Minibinder mutations against a DUF1488 domain-containing protein

Target, a DUF1488 domain-containing protein from Gammaproteobacteria: MSQWSVDKIWWDRAREILKFRLIDEDGEKFLCGVTQIAINDYYGTDDTEEAAEENFDNNEDEIVAIANFLIQQDAADEDGLYLITSGILR

Starting binder: NNYSPKDDKALIKVMEKIIELVAQGDPSLIEAIEEALEELFEMVEELPFSLSALKLVRRSLYKLMVEYDLPDEVIDRVEKVAGALTEKIEELEQ

Predicted starting complex, target first:
Amino acid sequence: MSQWSVDKIWWDRAREILKFRLIDEDGEKFLCGVTQIAINDYYGTDDTEEAAEENFDNNEDEIVAIANFLIQQDAADEDGLYLITSGILR
Amino acid sequence: NNYSPKDDKALIKVMEKIIELVAQGDPSLIEAIEEALEELFEMVEELPFSLSALKLVRRSLYKLMVEYDLPDEVIDRVEKVAGALTEKIEELEQ
């Protein structure tokens, strides 16, 4: 069982995606993200950058588990981004 | 959209310069990297490019984000350029 860590978080403001880099036990790096609207709707908060950051910080383990599921399914977009969208979160 | 293969090549050449600078891992090169990213941004804003060149450059920028530990100011500039690329790509795919 890999233990995954988030080593960097930043905003793609043009697409309103909170991006993060995941690193596995072997040091392999993955570009991940969650849309602002997806994370805020899922946790039931206002749709702001600040709320998205708080939701991520408070629920990192769940978000990372979902990103890991996308990685296991090889579900990256054309740019290699494993993106969590509203459809994925329900 | 009306583009020139010569302009596509120039765009890709600036992207290759950015990759070469980043790959050196030298903090003294951060200003040169930011200047090259600004040049890339200005080209994307001012000139037409093919869909394939725009997508290639955007993917190359994201590969830098995966492969290297970039300072926050460089990340912000990369995302600014990638955002401009995305706007142009969406216009062409409309």
């Amino acid at each position: 069982m890999s233990q995954w860590s988030v080593d960097k978080i930043w905003w793609d403001r043009a697409r309103e995606i909170l991006k993060f880099r995941l690193i596995d036990e072997d040091g392999e790096k993955f570009l991940c993200g969650v849309t602002q609207i997806a994370i805020n709707d899922y946790y039931g908060t206002d749709d702001t950058e600040e709320a998205a950051e708080e939701n991520f910080d408070n629920n990192e383990d769940e978000i990372v588990a979902i990103a890991n599921f996308l990685i296991q399914q090889d579900a990256a977009d054309e740019d290699g981004l494993y993106l969590i969208t509203s459809g994925i979160l329900r | 959209n009306n583009y020139s293969p010569k302009d596509d090549k120039a765009l890709i050449k600036v992207m290759e310069k950015i990759i070469e600078l980043v790959a050196q891992g030298d903090p003294s090169l951060i200003e040169a990297i930011e200047e090259a990213l600004e040049e890339l941004f200005e080209m994307v804003e001012e000139l037409p490019f093919s869909l394939s060149a725009l997508k290639l450059v955007r993917r190359s920028l994201y590969k830098l984000m995966v492969e290297y530990d970039l300072p926050d100011e460089v990340i912000d500039r990369v995302e600014k350029v990638a955002g401009a690329l995305t706007e142009k790509i969406e216009e062409l795919e409309q």

All structures and binding outcomes here came from computed predictions, and none was measured.

Candidate 1 was p.Val66Tyr. In helix 3 of the binder, Val66 lay against target Lys29 and Leu31 and made a backbone hydrogen bond to target Arg21. The variant's predicted grip on the target loosened. No reliable bound arrangement emerged, possibly because an aromatic ring was too bulky so close to the target's strands. The starting binder remained the working design.

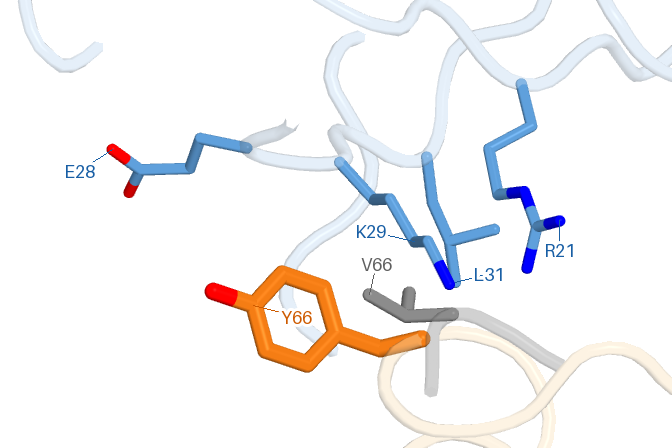
The p.Val66Tyr site, with the old side chain in gray, the new one in orange, and target Arg21, Glu28, Lys29 and Leu31 in blue. The close-ups each come from a single predicted structure, whose polar contacts are dashed; the discussion ignores those that don't recur across predictions.

Candidate 2 was p.Val22Ala, in helix 1, where the valine had no consistent contact with the target. The variant behaved in the model much like the working design. Alanine made no lasting contact either, so shortening this side chain probably left the binding surface undisturbed. The mutation was not kept.

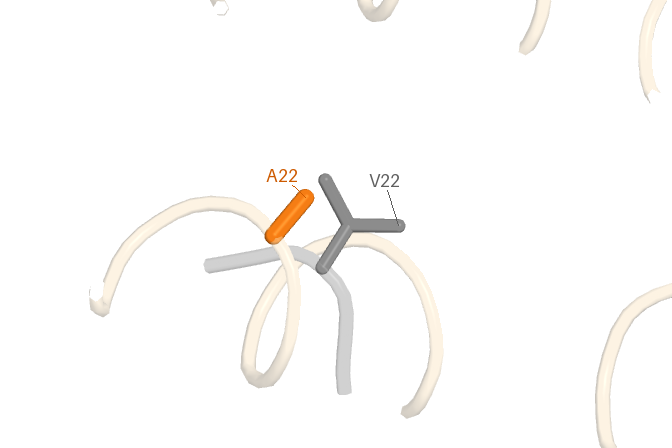
The p.Val22Ala site, with no target residue near enough to be drawn.

Candidate 3 was p.Arg59Lys. From helix 3, Arg59 donated a hydrogen bond to the backbone of Glu78 in a target loop. I'd call the mutation neutral for predicted binding. Lysine only grazed target Glu78 and Asp79, which suggested that the hydrogen bond was dispensable while a long, positive side chain still faced this acidic loop. Arg59 stayed.

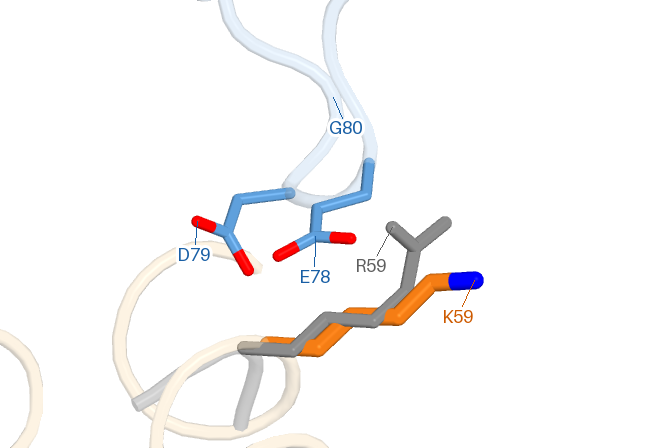
The p.Arg59Lys site beside target Glu78, Asp79 and Gly80.

Candidate 4 was p.Tyr68His. In the binder loop after helix 3, Tyr68 hydrogen-bonded through its backbone to target Arg21. The model suggested that affinity stayed about where it was. Histidine kept that bond, as might be expected of a main-chain interaction, although binder Arg59 lost its bond to the target Glu78 backbone. The working design was unchanged.

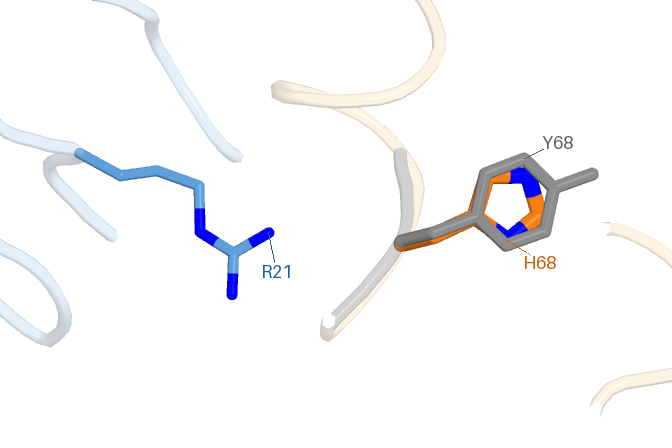
The p.Tyr68His site beside target Arg21.

Candidate 5 was p.Leu70Arg, in the same binder loop, where the leucine only brushed target Lys8. The modelled grip on the target slackened. The variant could not be placed with confidence, and so slight an original contact did not explain the loss. Arginine may have been repelled by Lys8, or the leucine may have helped support the binder's own fold. Leu70 was retained.

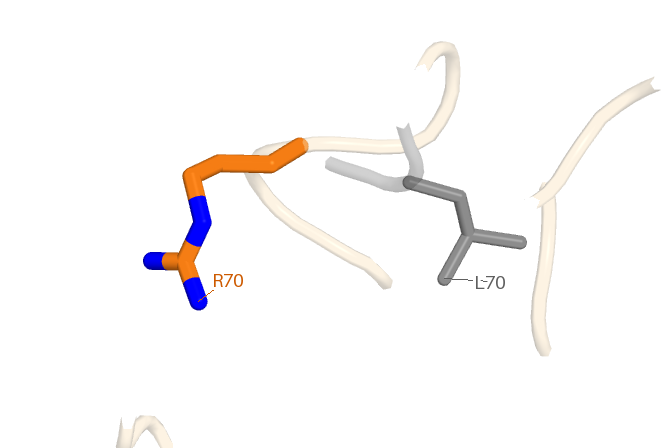
The p.Leu70Arg site, with no target residue within drawing range.

Candidate 6 was p.Glu79Asn. In helix 4, binder Glu79 hydrogen-bonded to target Trp10, formed a salt bridge with target Lys19, and packed against both of these and target Asp12, despite sharing the aspartate's charge. In the prediction, the variant behaved as a severely compromised binder. No dependable complex was found. Asparagine is shorter and uncharged, so it probably could not replace the links to Trp10 and Lys19. It was discarded.

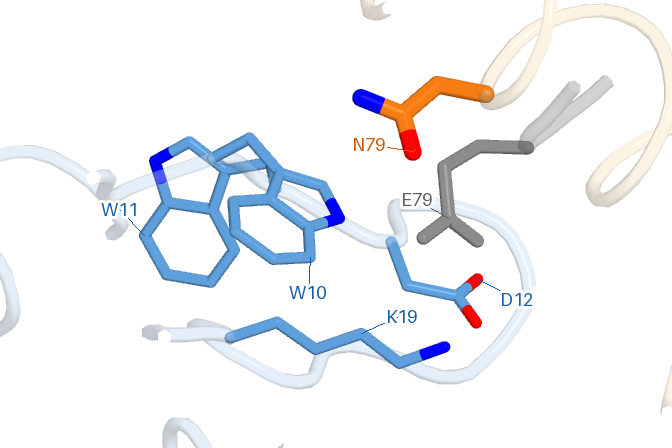
The p.Glu79Asn site with target Trp10, Trp11, Asp12 and Lys19.

Candidate 7 was p.Arg58Leu. Arg58, in helix 3, formed salt bridges with target Glu78 and Asp79 and also rested against the latter. I'd call this a loser for predicted binding. The model did not settle on a binding position, plausibly because a hydrophobic side chain offered the acidic loop neither a countercharge nor a hydrogen bond. Arginine remained in place.

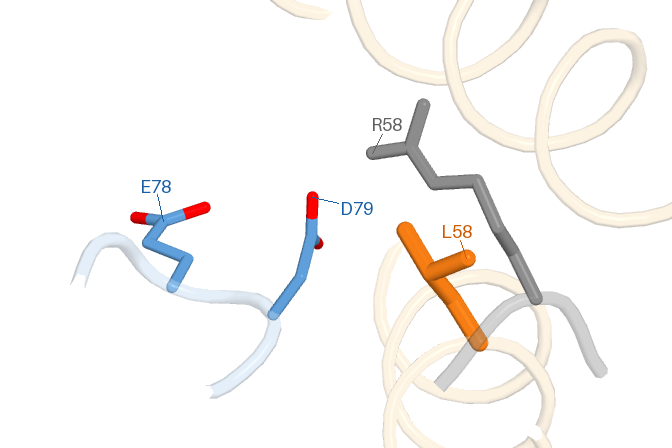
The p.Arg58Leu site facing target Glu78 and Asp79.

Candidate 8 was p.Val66Trp, replacing the helix 3 valine that touched target Lys29 and Leu31 and bonded through its backbone to target Arg21. The model put affinity lower than before. As with tyrosine, the bound arrangement was uncertain. The similar results for these large rings pointed to a shortage of room at this position, and the working design kept its valine.

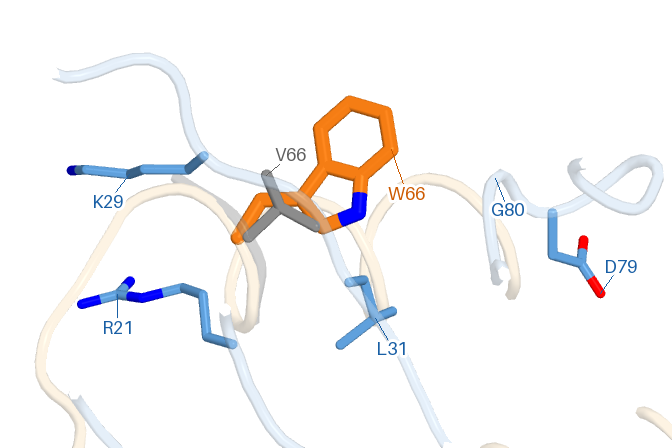
The p.Val66Trp site among target Arg21, Lys29, Leu31, Asp79 and Gly80.

Candidate 9 was p.Lys55Arg. Lys55, in helix 3, lay along target Glu78 and formed a salt bridge with it. The predicted grip neither tightened nor loosened appreciably. Arginine preserved the salt bridge without the packing, so the charge seemed to matter more than the shape of the group carrying it. The mutation was not adopted.

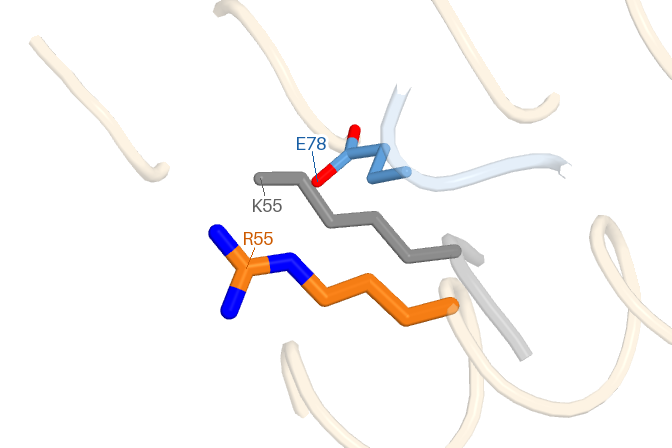
The p.Lys55Arg site beside target Glu78.

Candidate 10 was p.Arg58Thr, at the helix 3 arginine that paired with target Glu78 and Asp79. The variant behaved as a weaker binder in the model. Threonine made only glancing contact with Asp79, and the salt bridges were gone. Since a small polar residue had fallen short just as leucine had, this position likely needed positive charge and reach. Arg58 stayed.

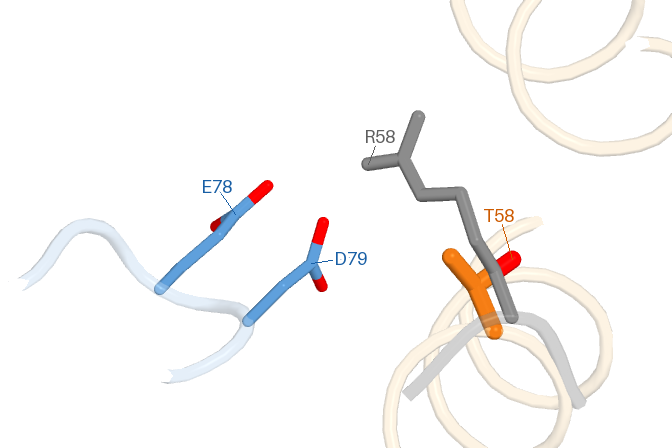
The p.Arg58Thr site with target Glu78 and Asp79.

Candidate 11 was p.Val66Ala, again at the helix 3 valine that packed against target Lys29 and Leu31 and shared a backbone hydrogen bond with target Arg21. I'd call it a winner for predicted binding. Alanine kept the backbone bond but gave up the packing, while binder Tyr62, one helical turn away, gained contact with target Lys19 and Leu81. A smaller residue may have let the helix seat more closely, which would also fit the losses with tyrosine and tryptophan. This variant became the working design.

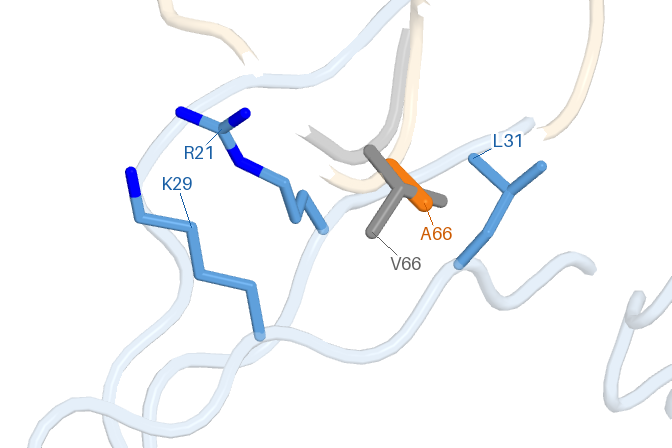
The p.Val66Ala site with target Arg21, Lys29 and Leu31.

Candidate 12 was p.Arg58Thr, now on the design carrying Ala66, where Arg58 still formed salt bridges with target Glu78 and Asp79. The model suggested that affinity fell far below that of the working design. This time no trustworthy placement was obtained. The improved fit around binder Tyr62 apparently could not substitute for charge pairing with the acidic loop, and the mutation was dropped.

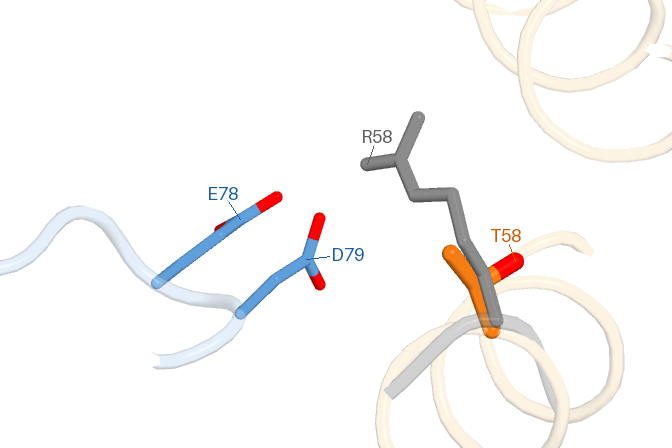
The p.Arg58Thr site in the Ala66 design, beside target Glu78 and Asp79.

Candidate 13 was p.Arg59Asn. In the current working design, this helix 3 arginine rested against target Asp79. The computed grip on the target loosened greatly. The model gave no convincing complex. Lysine had been tolerated here, though before Ala66 was introduced, so the likely problem was that asparagine lacked the length and positive charge common to lysine and arginine. Arg59 was retained.

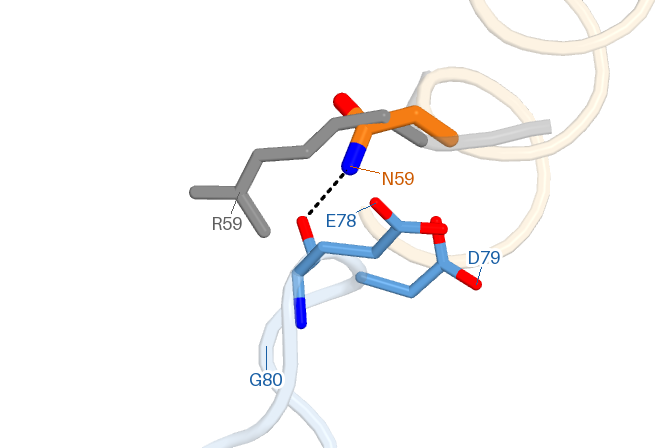
The p.Arg59Asn site near target Glu78, Asp79 and Gly80.

Candidate 14 was p.Lys55Gln, at the helix 3 lysine that formed a salt bridge with target Glu78. The variant behaved as a compromised binder in the prediction. Glutamine scarcely reached target Glu78 and Asp79, and binder Arg58 now sat near the similarly charged target Arg15. Together with the neutral result for arginine, this suggested that position 55 needed a positive charge. The lysine stayed.

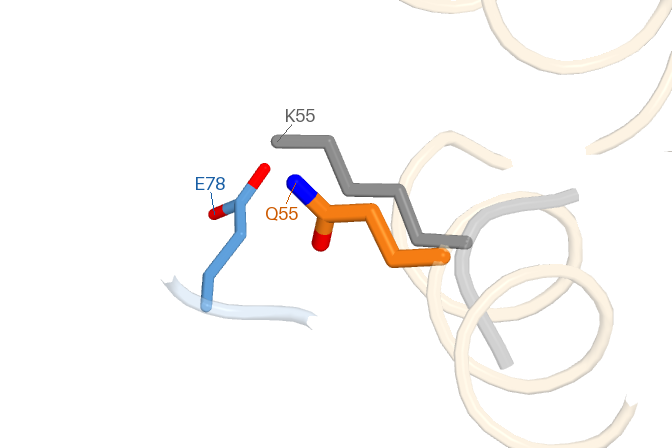
The p.Lys55Gln site beside target Glu78.

Candidate 15 was p.Glu79Gln. This helix 4 glutamate still hydrogen-bonded to target Trp10, paired with target Lys19, and packed against both and the acidic target Asp12. I'd call the mutation a heavy loser for predicted binding. The binder's position on the target became uncertain. Glutamine is nearly the size of glutamate, so the missing negative charge was the simplest explanation for both this result and the one with asparagine. Glu79 was kept.

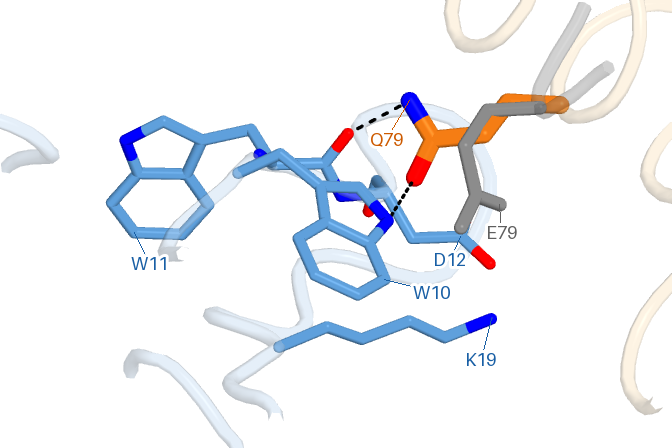
The p.Glu79Gln site with target Trp10, Trp11, Asp12 and Lys19.

Candidate 16 was p.Met65Glu. In helix 3, Met65 packed against target Trp10 and made a backbone hydrogen bond to target Arg21. The model suggested that affinity was higher than before. Glutamate preserved both interactions and added a hydrogen bond to Trp10 and a salt bridge with target Lys19. Elsewhere, binder Tyr62 traded a hydrogen bond to Lys19 for one to target Asp12, and binder Thr86 came to rest on target Ala14. Binder Arg58 lost its salt bridge with target Glu78 and its packing against target Asp79, and lay near the positive target Arg15. The gains probably outweighed these costs, with the new carboxylate suiting Trp10 and Lys19 much as binder Glu79 did. The mutation joined Ala66 in the working design.

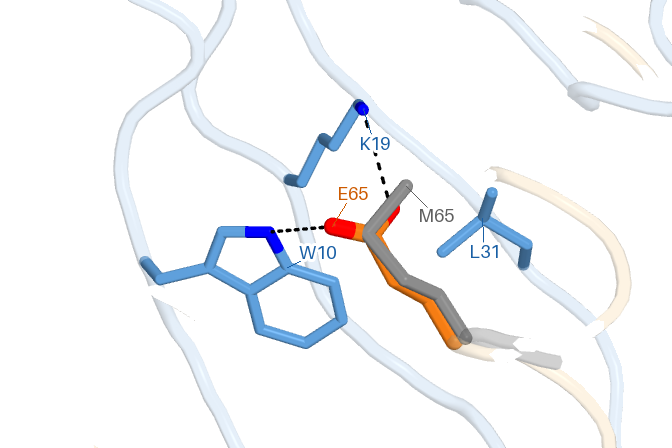
The p.Met65Glu site with target Trp10, Lys19 and Leu31.

Candidate 17 was p.Leu85Ala, in helix 4, where the leucine had no sustained contact with the target. The variant's predicted grip tightened. Alanine had no sustained contact either, so the contacts did not account for the gain, though a shift in the binder's own helix packing was conceivable. The mutation was carried forward.

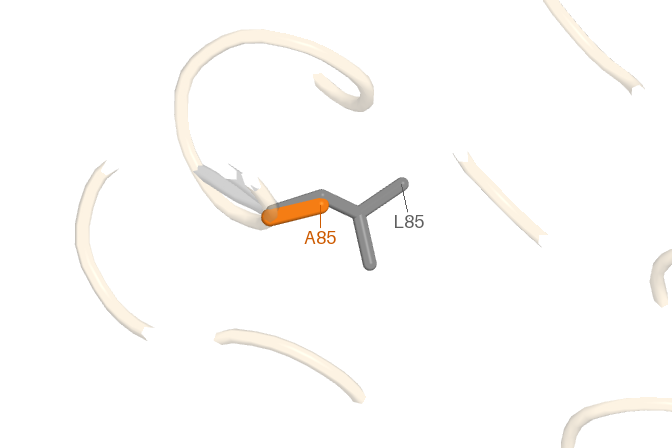
The p.Leu85Ala site, with no target residue close enough to be shown.

The best design overall was p.Met65Glu + p.Val66Ala + p.Leu85Ala. It was predicted to bind far better than the starting binder, and its interface was modelled with confidence.

Final binder: NNYSPKDDKALIKVMEKIIELVAQGDPSLIEAIEEALEELFEMVEELPFSLSALKLVRRSLYKLEAEYDLPDEVIDRVEKVAGAATEKIEELEQ

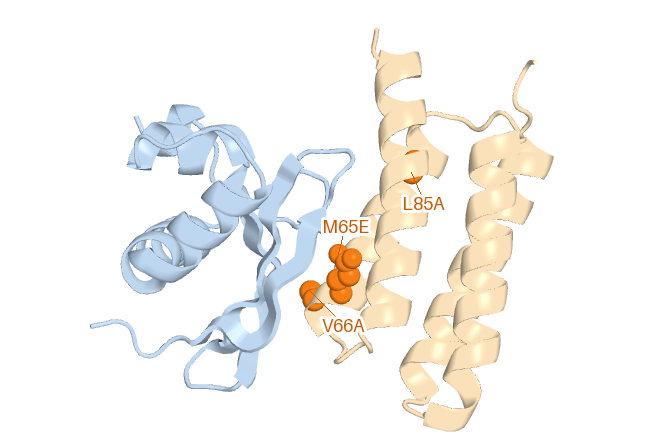
The whole final complex, with the target in pale blue, the binder in pale orange, and the side chains that differ from the start as orange spheres.

Against this target, the predictions favored matching charges on binder helices 3 and 4. The target loop bearing Glu78 and Asp79 called for long, positive side chains: lysine or arginine at binder positions 55 and 59, and arginine at 58. Target Trp10 and Lys19 were best served by glutamates at binder positions 65 and 79, each combining packing, a hydrogen bond and a salt bridge. Position 66 favored a small residue, with its backbone bonded to target Arg21. Alanine was also preferred at 85, for reasons that remained unclear.

Other binder residues supported the modelled interface but were never varied. Tyr62 hydrogen-bonded to target Asp12 and Arg15 and packed among target Lys19, Leu31, Asp79 and Leu81. Asp69 and Asp72 paired with target Arg21 and Lys8, respectively, while Ile75 lay against target Lys8 and Trp10, and Thr86 against target Ala14 and Arg15.

The predictions argued against large aromatic rings at binder position 66, arginine at 70, and uncharged replacements at 55, 58, 59 or 79, even one as similar in shape as glutamine is to glutamate.